Engineer: The target is Oxidation resistance protein 1 from Chlamydomonadales, possibly a single domain of it: MRFVGEPSVILNDLQMRALASAVPPLERMKDWVLSYSTAKHGISLQTLYRRAVGGMPTILLVRDFGGFVFGCFTPDSWRVAPRYYGSGETFVFQLEPHRVAYPWRSMSKTKNDLFQYGTPECLAVGGVGHFAIWLDAELLSGSSGICGTFGSPCLANGEEFRVQHLEVWQTTQ

The starting nanobody is: DVQLVESGGGLVQPGGSLRLSCAASESISSIPAMAWYRQGPGEQRELVAVITKRGKTSYADSVKGRFTISRDNAKNMVYLLMSNLRPEDTAVYYCNRLGLEPWGQGTQVTVSS

Backbone model:
Amino acid sequence: MRFVGEPSVILNDLQMRALASAVPPLERMKDWVLSYSTAKHGISLQTLYRRAVGGMPTILLVRDFGGFVFGCFTPDSWRVAPRYYGSGETFVFQLEPHRVAYPWRSMSKTKNDLFQYGTPECLAVGGVGHFAIWLDAELLSGSSGICGTFGSPCLANGEEFRVQHLEVWQTTQ
Amino acid sequence: DVQLVESGGGLVQPGGSLRLSCAASESISSIPAMAWYRQGPGEQRELVAVITKRGKTSYADSVKGRFTISRDNAKNMVYLLMSNLRPEDTAVYYCNRLGLEPWGQGTQVTVSS
């Protein structure tokens, strides 16, 4: 798996290798390009939607001010929608301080197939108990908690976190 | 679990107004977003309005300019003020933590002459 054209400002080599091992084999063989970066394109969820429109699959990466690195792999593009969307190939992960992937808990006793959600004011991943990742419209702060969609813990340095850097990566074709 | 109880629905004429209320069993001040959804006959539940804990709001295009979402953190209440109602607004309305389980029973709004 190669991030091409420019380096990530979030991932180091160890984190990149850990992420690559979690990505599906066919998607791992592809080149990935940066669609959106808060470091380059401004701090705006609306800019994220515009730059990432139609691009899929995606990798969304967050580094918080506590030094935690986490994110998600999504088979669908990011968009505003009236309800949760996406598919069971969606997963969340942490890359710092631990390197752990949390796939969909497809064998859950309760309905938990709540993957991606986008409004003009926020973006969310996971929807049972708590969001695995929730981000505000300015991409300055977010929330993470125990999420029944993925069986994931809080992925960030705390349930409320401040975004240092955010990136969205997509395949080229 | 946060329990959410919707109320204030009813029968109203086109052009009329209603205020929906949502009572939460626990504090909503730290919940990152609250929303109203609606489900019309034979339809899927769809997002109508969002309010974040910082007070930013957004609306579905079909209700923009006619509906106003608000929250009162001290009372653990979320409201939907609906004005200039149309027959197409007929639905069961749900208050929710932006799509998280569980859902309440909802409150019926019927717009008919």

Analyst: All structures and binding effects here are computational predictions, with no experimental measurement behind them.

Engineer: Numbering sequentially along each chain, what does Lys53Trp do? This lysine, in the binder's CDR2, forms a salt bridge with the target's Glu160.

Analyst: Predicted affinity is higher, and the variant becomes the reference. Trp53 lies against the target's Trp134, Gly142, Ser143 and Glu160. Elsewhere, the binder's Pro32 reaches Ser143, and its Arg97 and Glu101 gain hydrogen bonds to the backbone of Gly129 and Gly127, respectively. The broad indole ring probably buries enough surface to outweigh the lost charge pair.

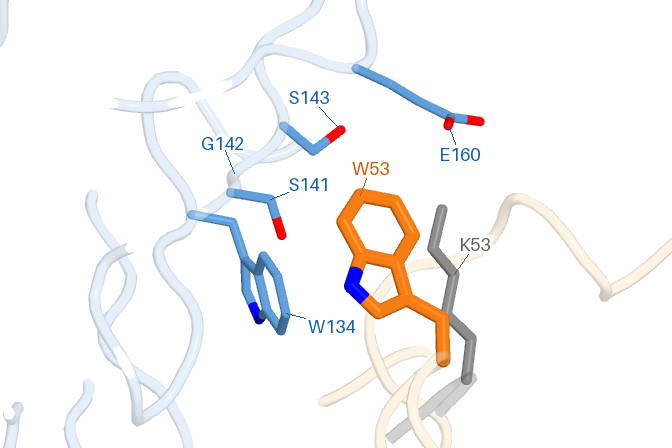
Lys53Trp beside the target's Trp134, Gly142, Ser143 and Glu160, with the old side chain gray, the new one orange and target residues blue. The close-ups each come from a single predicted structure, whose polar contacts are dashed; only those that persist from model to model count as bonds in the text.

Engineer: What about Leu100Asn in CDR3? The leucine rests against Gly127, His130 and Phe131 in a target loop.

Analyst: It is predicted to be strongly deleterious, so Leu100 stays. No reliable binding arrangement emerges. Asparagine is close to leucine in size but polar, and burying its amide beside Phe131 would probably cost hydrogen bonds to water with little in return.

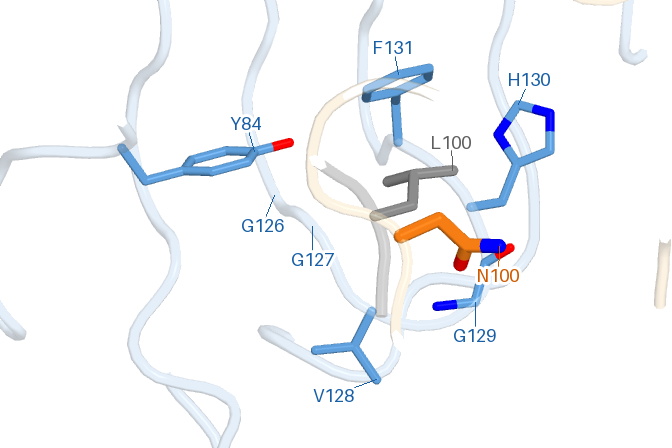
Leu100Asn laid onto the earlier design's pose, near the target's Gly127, His130 and Phe131.

Engineer: The binder's Lys56, in CDR2, makes a salt bridge with the target's Glu138. How does Lys56Arg fare?

Analyst: The mutation is predicted to be neutral, and the reference is unchanged. Arg56 pairs with both Glu121 and Glu138, while framework Leu47 gains contact with the target's Pro82, including a backbone hydrogen bond. Water may compete for these charges, leaving little net benefit.

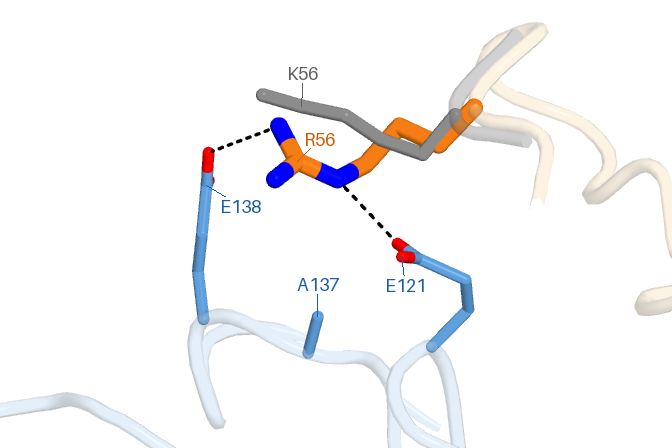
Lys56Arg with the target's Glu121, Ala137 and Glu138.

Engineer: And Leu100Met, replacing the leucine that touches the target's Gly127, His130 and Phe131?

Analyst: The modelled interaction gets stronger, so Met100 joins Trp53 in the reference. Methionine touches the same residues, and the binder's Leu98 loses its contact with Cys122, so the contacts alone don't explain the gain. A flexible, unbranched hydrophobic chain may simply follow the loop's shape more closely.

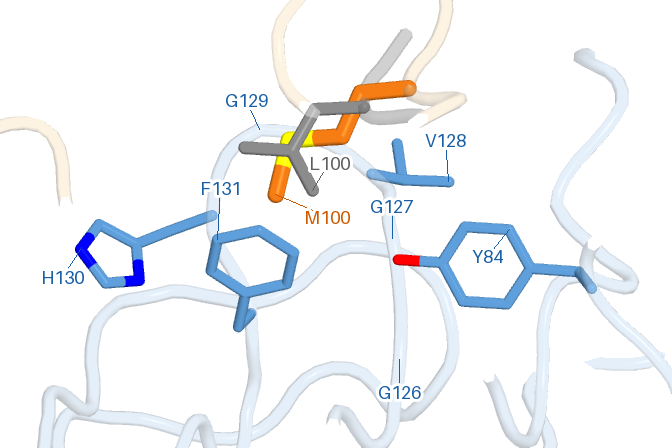
Leu100Met at the target loop containing Gly127, His130 and Phe131.

Engineer: In the binder's CDR2, Thr52 sits against the target's Trp134. What happens with Thr52Met?

Analyst: That is predicted to destabilize the complex, and threonine is retained. Met52 keeps Trp134 and extends to Glu121 and Cys122. The binder's Ser58 also picks up Glu121, and its Glu101 picks up Leu114. These added contacts don't account for a loss. Perhaps the longer chain crowds the site, or the compact threonine helps hold CDR2 in shape.

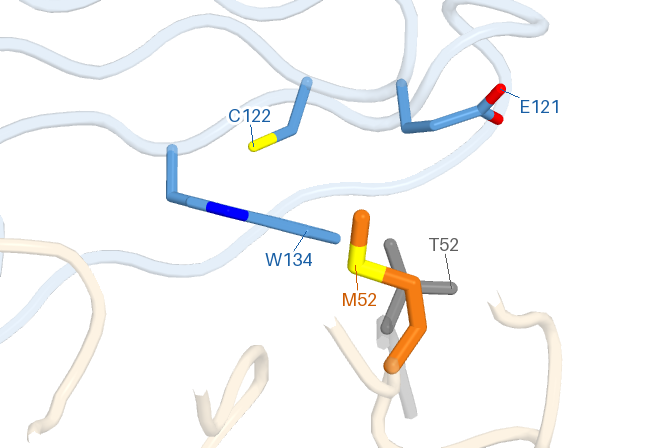
Thr52Met near the target's Glu121, Cys122 and Trp134.

Engineer: The binder's Trp53 covers the target's Trp134, Gly142, Ser143 and Glu160. What does Trp53Phe give?

Analyst: Predicted affinity is lower, so the reference keeps tryptophan. Phe53 still meets Trp134 and Glu160 but no longer reaches Gly142 or Ser143, although the binder's Ser58 gains Glu121. Being aromatic is apparently only part of the job: the larger ring system seems needed to span this patch.

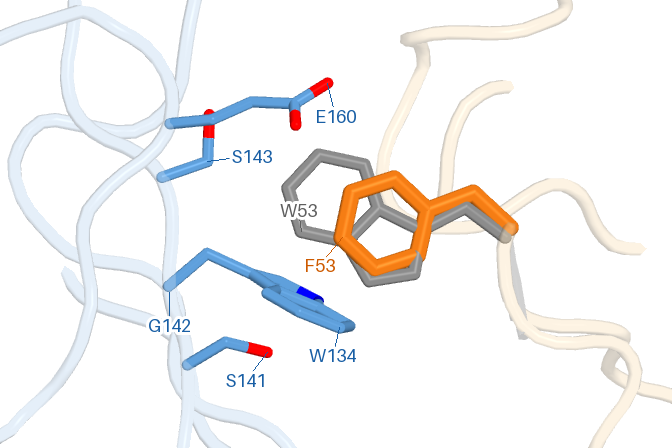
Trp53Phe with the target's Trp134, Gly142, Ser143 and Glu160.

Engineer: How about Arg97Asn in CDR3? The arginine hydrogen-bonds to the backbone of the target's Gly129.

Analyst: The modelled interaction gets weaker, and Arg97 stays. Asn97 only grazes Phe131, and a new salt bridge from the binder's Arg54 to Glu160 doesn't make up the difference. Asparagine can donate hydrogen bonds too, but it is probably too short to reach Gly129.

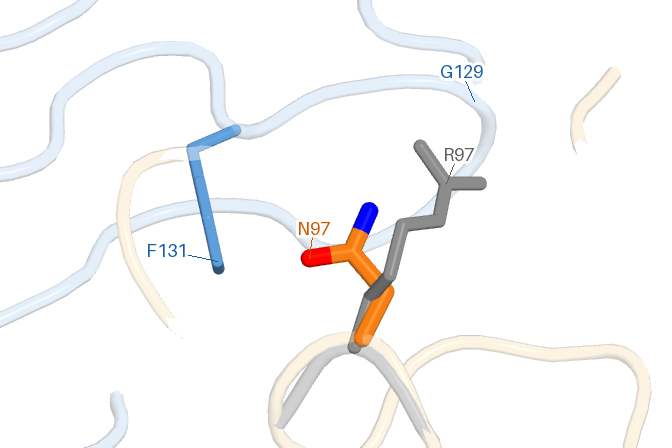
Arg97Asn beside the target's Gly129 and Phe131.

Engineer: Pro32, in the binder's CDR1, nestles against the target's Phe131, Trp134 and Ser143. What is the effect of Pro32Phe?

Analyst: It is predicted to be very harmful and is not carried forward. The complex has no trustworthy pose from which to read contacts. Aromatic neighbours might seem to invite another ring, but the space is probably too tight, and proline's restraint on the CDR1 backbone is lost as well.

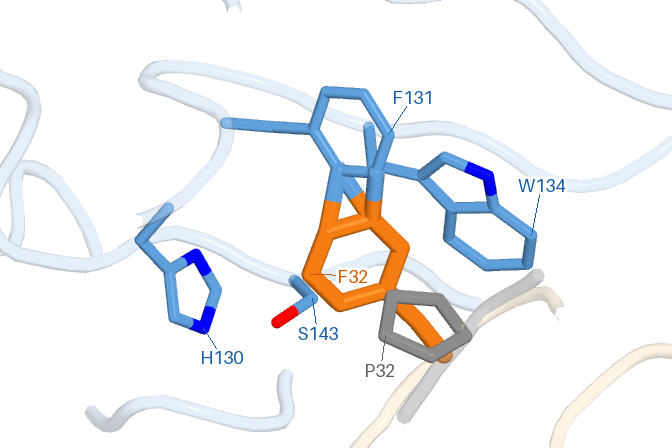
Pro32Phe among the target's His130, Phe131, Trp134 and Ser143.

Engineer: What does Leu98Ser do? This CDR3 leucine contacts the target's Tyr117 and Phe131.

Analyst: Predicted affinity is far lower, so the leucine remains. The variant's placement on the target is uncertain. A small, polar serine would probably leave a gap by those aromatic rings, where leucine supplies hydrophobic bulk.

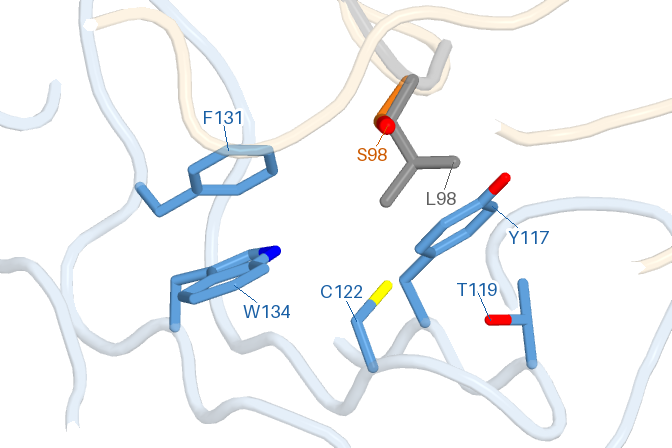
Leu98Ser near the target's Tyr117, Thr119, Phe131 and Trp134.

Engineer: And Leu98Pro, at the same site by the target's Tyr117 and Phe131?

Analyst: This is predicted to destabilize the complex severely, and the reference stands. Again there is no dependable pose. Proline is nonpolar, but it has less reach and removes a backbone NH, which may distort CDR3. Together with serine, it suggests that the site needs a hydrophobic side chain that projects well out from the backbone.

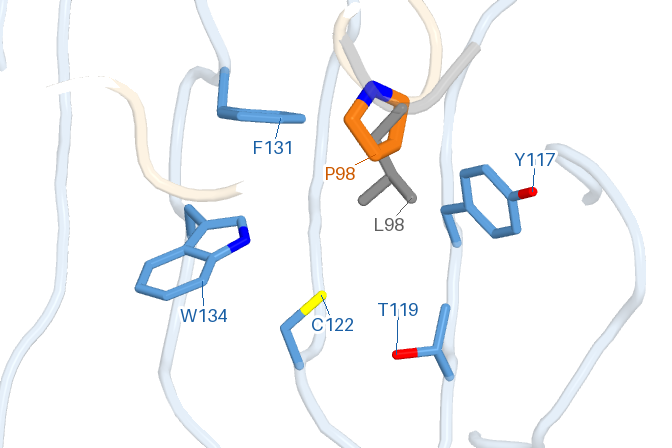
Leu98Pro laid onto the earlier design's pose, near the target's Tyr117, Thr119 and Phe131.

Engineer: In the reference, CDR2's Val50 only brushes the target's Thr119. How does Val50Leu compare?

Analyst: It is predicted to be beneficial, and the reference now carries Leu50, Trp53 and Met100. Leu50 settles against Thr119 and Glu121, and the binder's Glu101 gains contact with Leu114. The extra carbon likely fills space that valine leaves open.

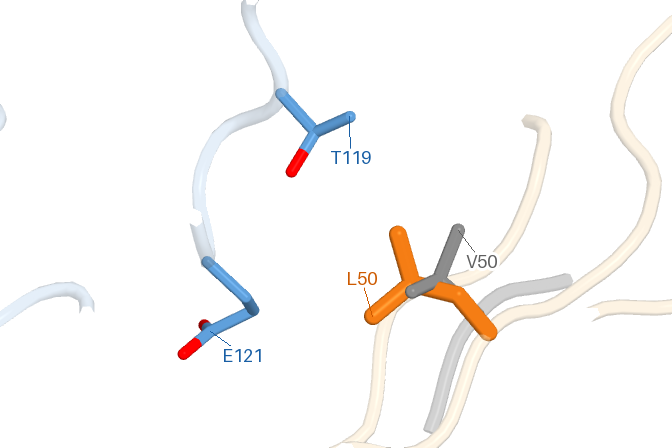
Val50Leu with the target's Thr119 and Glu121.

Engineer: In this background, the binder's Lys56 makes only slight contact with the target's Glu121 and Glu138. What does Lys56Arg do here?

Analyst: Predicted affinity is about the same, so lysine stays. Arg56 leans on Glu121 and forms salt bridges with it and Glu138. As before, the cost of stripping water from the charges and ordering a long side chain may cancel the attraction.

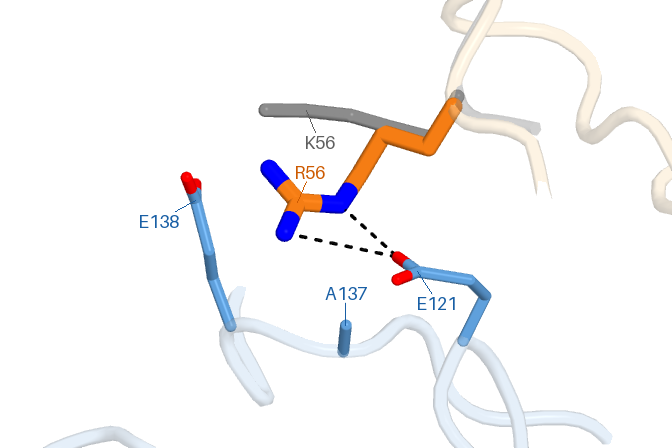
Lys56Arg in the Leu50 background, beside the target's Glu121 and Glu138.

Engineer: The binder's Met100 now lies along the target's Gly127, Gly129, His130 and Phe131. What about Met100Tyr?

Analyst: The modelled interaction gets much weaker, and methionine is kept. No convincing bound arrangement is found. Tyrosine's rigid ring and hydroxyl may not fit against this glycine-rich loop. With leucine accepted and asparagine disfavored, the position seems to want a nonpolar chain of moderate size.

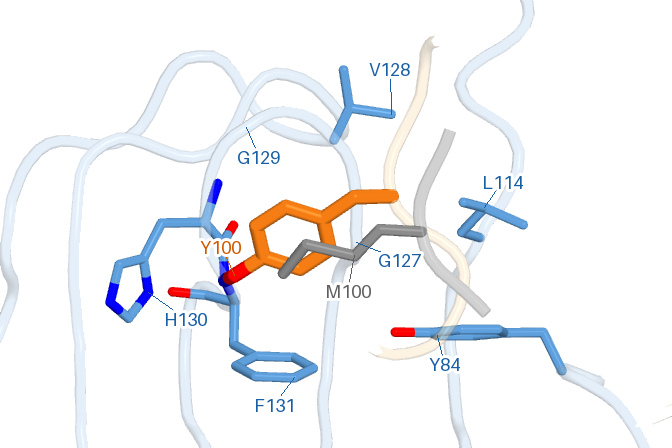
Met100Tyr near the target's Tyr84, Gly127, Gly129, His130 and Phe131.

Engineer: Ser30, in the binder's CDR1, lightly touches the target's Glu160. How does Ser30Arg fare?

Analyst: It is predicted to be harmless but no help, so the reference keeps serine. Arg30 forms a salt bridge with the neighbouring Glu159. That pair probably sits at the water-exposed edge of the interface, where it is worth little.

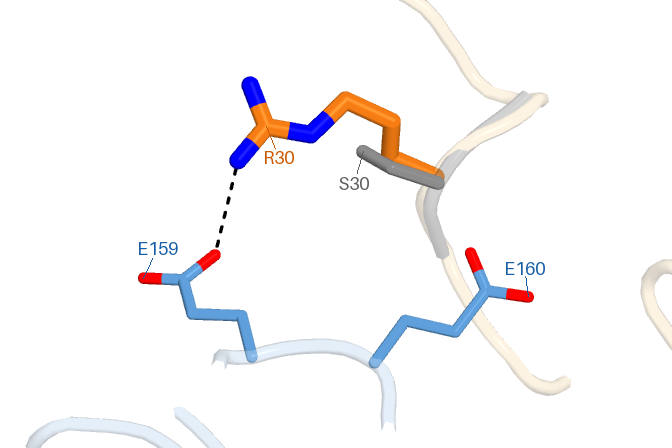
Ser30Arg with the target's Glu159 and Glu160.

Engineer: What happens with Pro32Arg, replacing the CDR1 proline that meets the target's Phe131, Trp134 and Ser143?

Analyst: The mutation is predicted to be highly deleterious, and proline stays. Arg32 keeps Trp134 and forms a salt bridge with Glu160, but gives up Phe131 and Ser143. The binder's Ala33 also loses Trp134, and its Trp53 loses Gly142 and Ser143. New framework contacts, from Glu46 to the target's Arg83 and from Leu47 to its Pro82, don't compensate. As with phenylalanine, a large side chain here probably disrupts a snug fit.

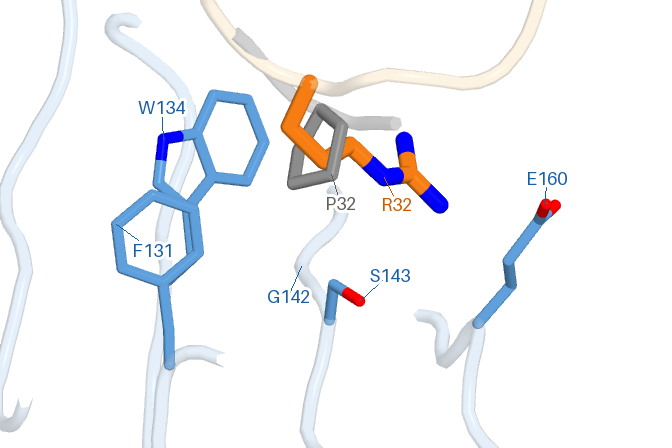
Pro32Arg among the target's Phe131, Trp134, Gly142, Ser143 and Glu160.

Engineer: Which design is best overall?

Analyst: The one combining Val50Leu, Lys53Trp and Leu100Met. Its predicted affinity is far higher than the starting nanobody's, and its interface is modelled with confidence. The sequence is: DVQLVESGGGLVQPGGSLRLSCAASESISSIPAMAWYRQGPGEQRELVALITWRGKTSYADSVKGRFTISRDNAKNMVYLLMSNLRPEDTAVYYCNRLGMEPWGQGTQVTVSS

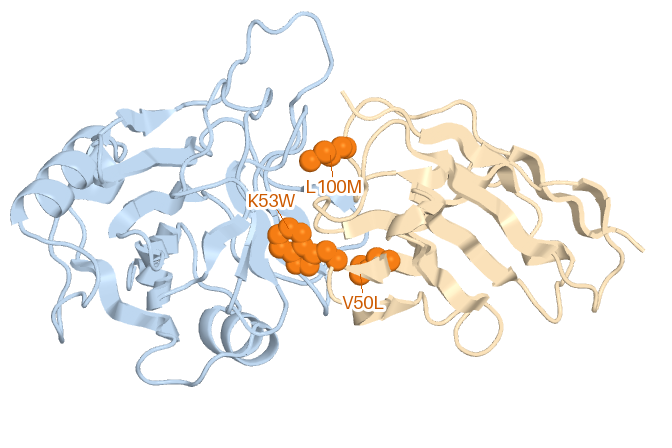
The whole final complex, with the target pale blue, the binder pale orange and the side chains at positions 50, 53 and 100 as orange spheres.

Engineer: So what does this target want from a binder?

Analyst: The predictions favor close, mostly nonpolar packing around the target's Tyr117, Phe131 and Trp134. On the binder, that means compact Pro32, hydrophobic Leu98, and a flexible methionine at 100 along the loop from Gly127 to Phe131. In CDR2, they favor leucine at 50 to meet Thr119 and Glu121, a small threonine at 52, and tryptophan at 53 to span from Trp134 to Gly142 and Ser143.

Arg97's reach to the target's Gly129 backbone also appears to matter. The binder's Tyr37 bonds to Tyr117, Gln44 and Arg45 to Arg83, Arg54 to Asp136 and Ser141, and Glu101 to Gly127 in the model, though no variant tests those positions.

The predictions argue against bulky residues at binder position 32, a longer chain at 52, a smaller ring at 53, a short side chain at 97, serine or proline at 98, and asparagine or tyrosine at 100. Extra salt bridges from 30 or 56 bring no expected gain.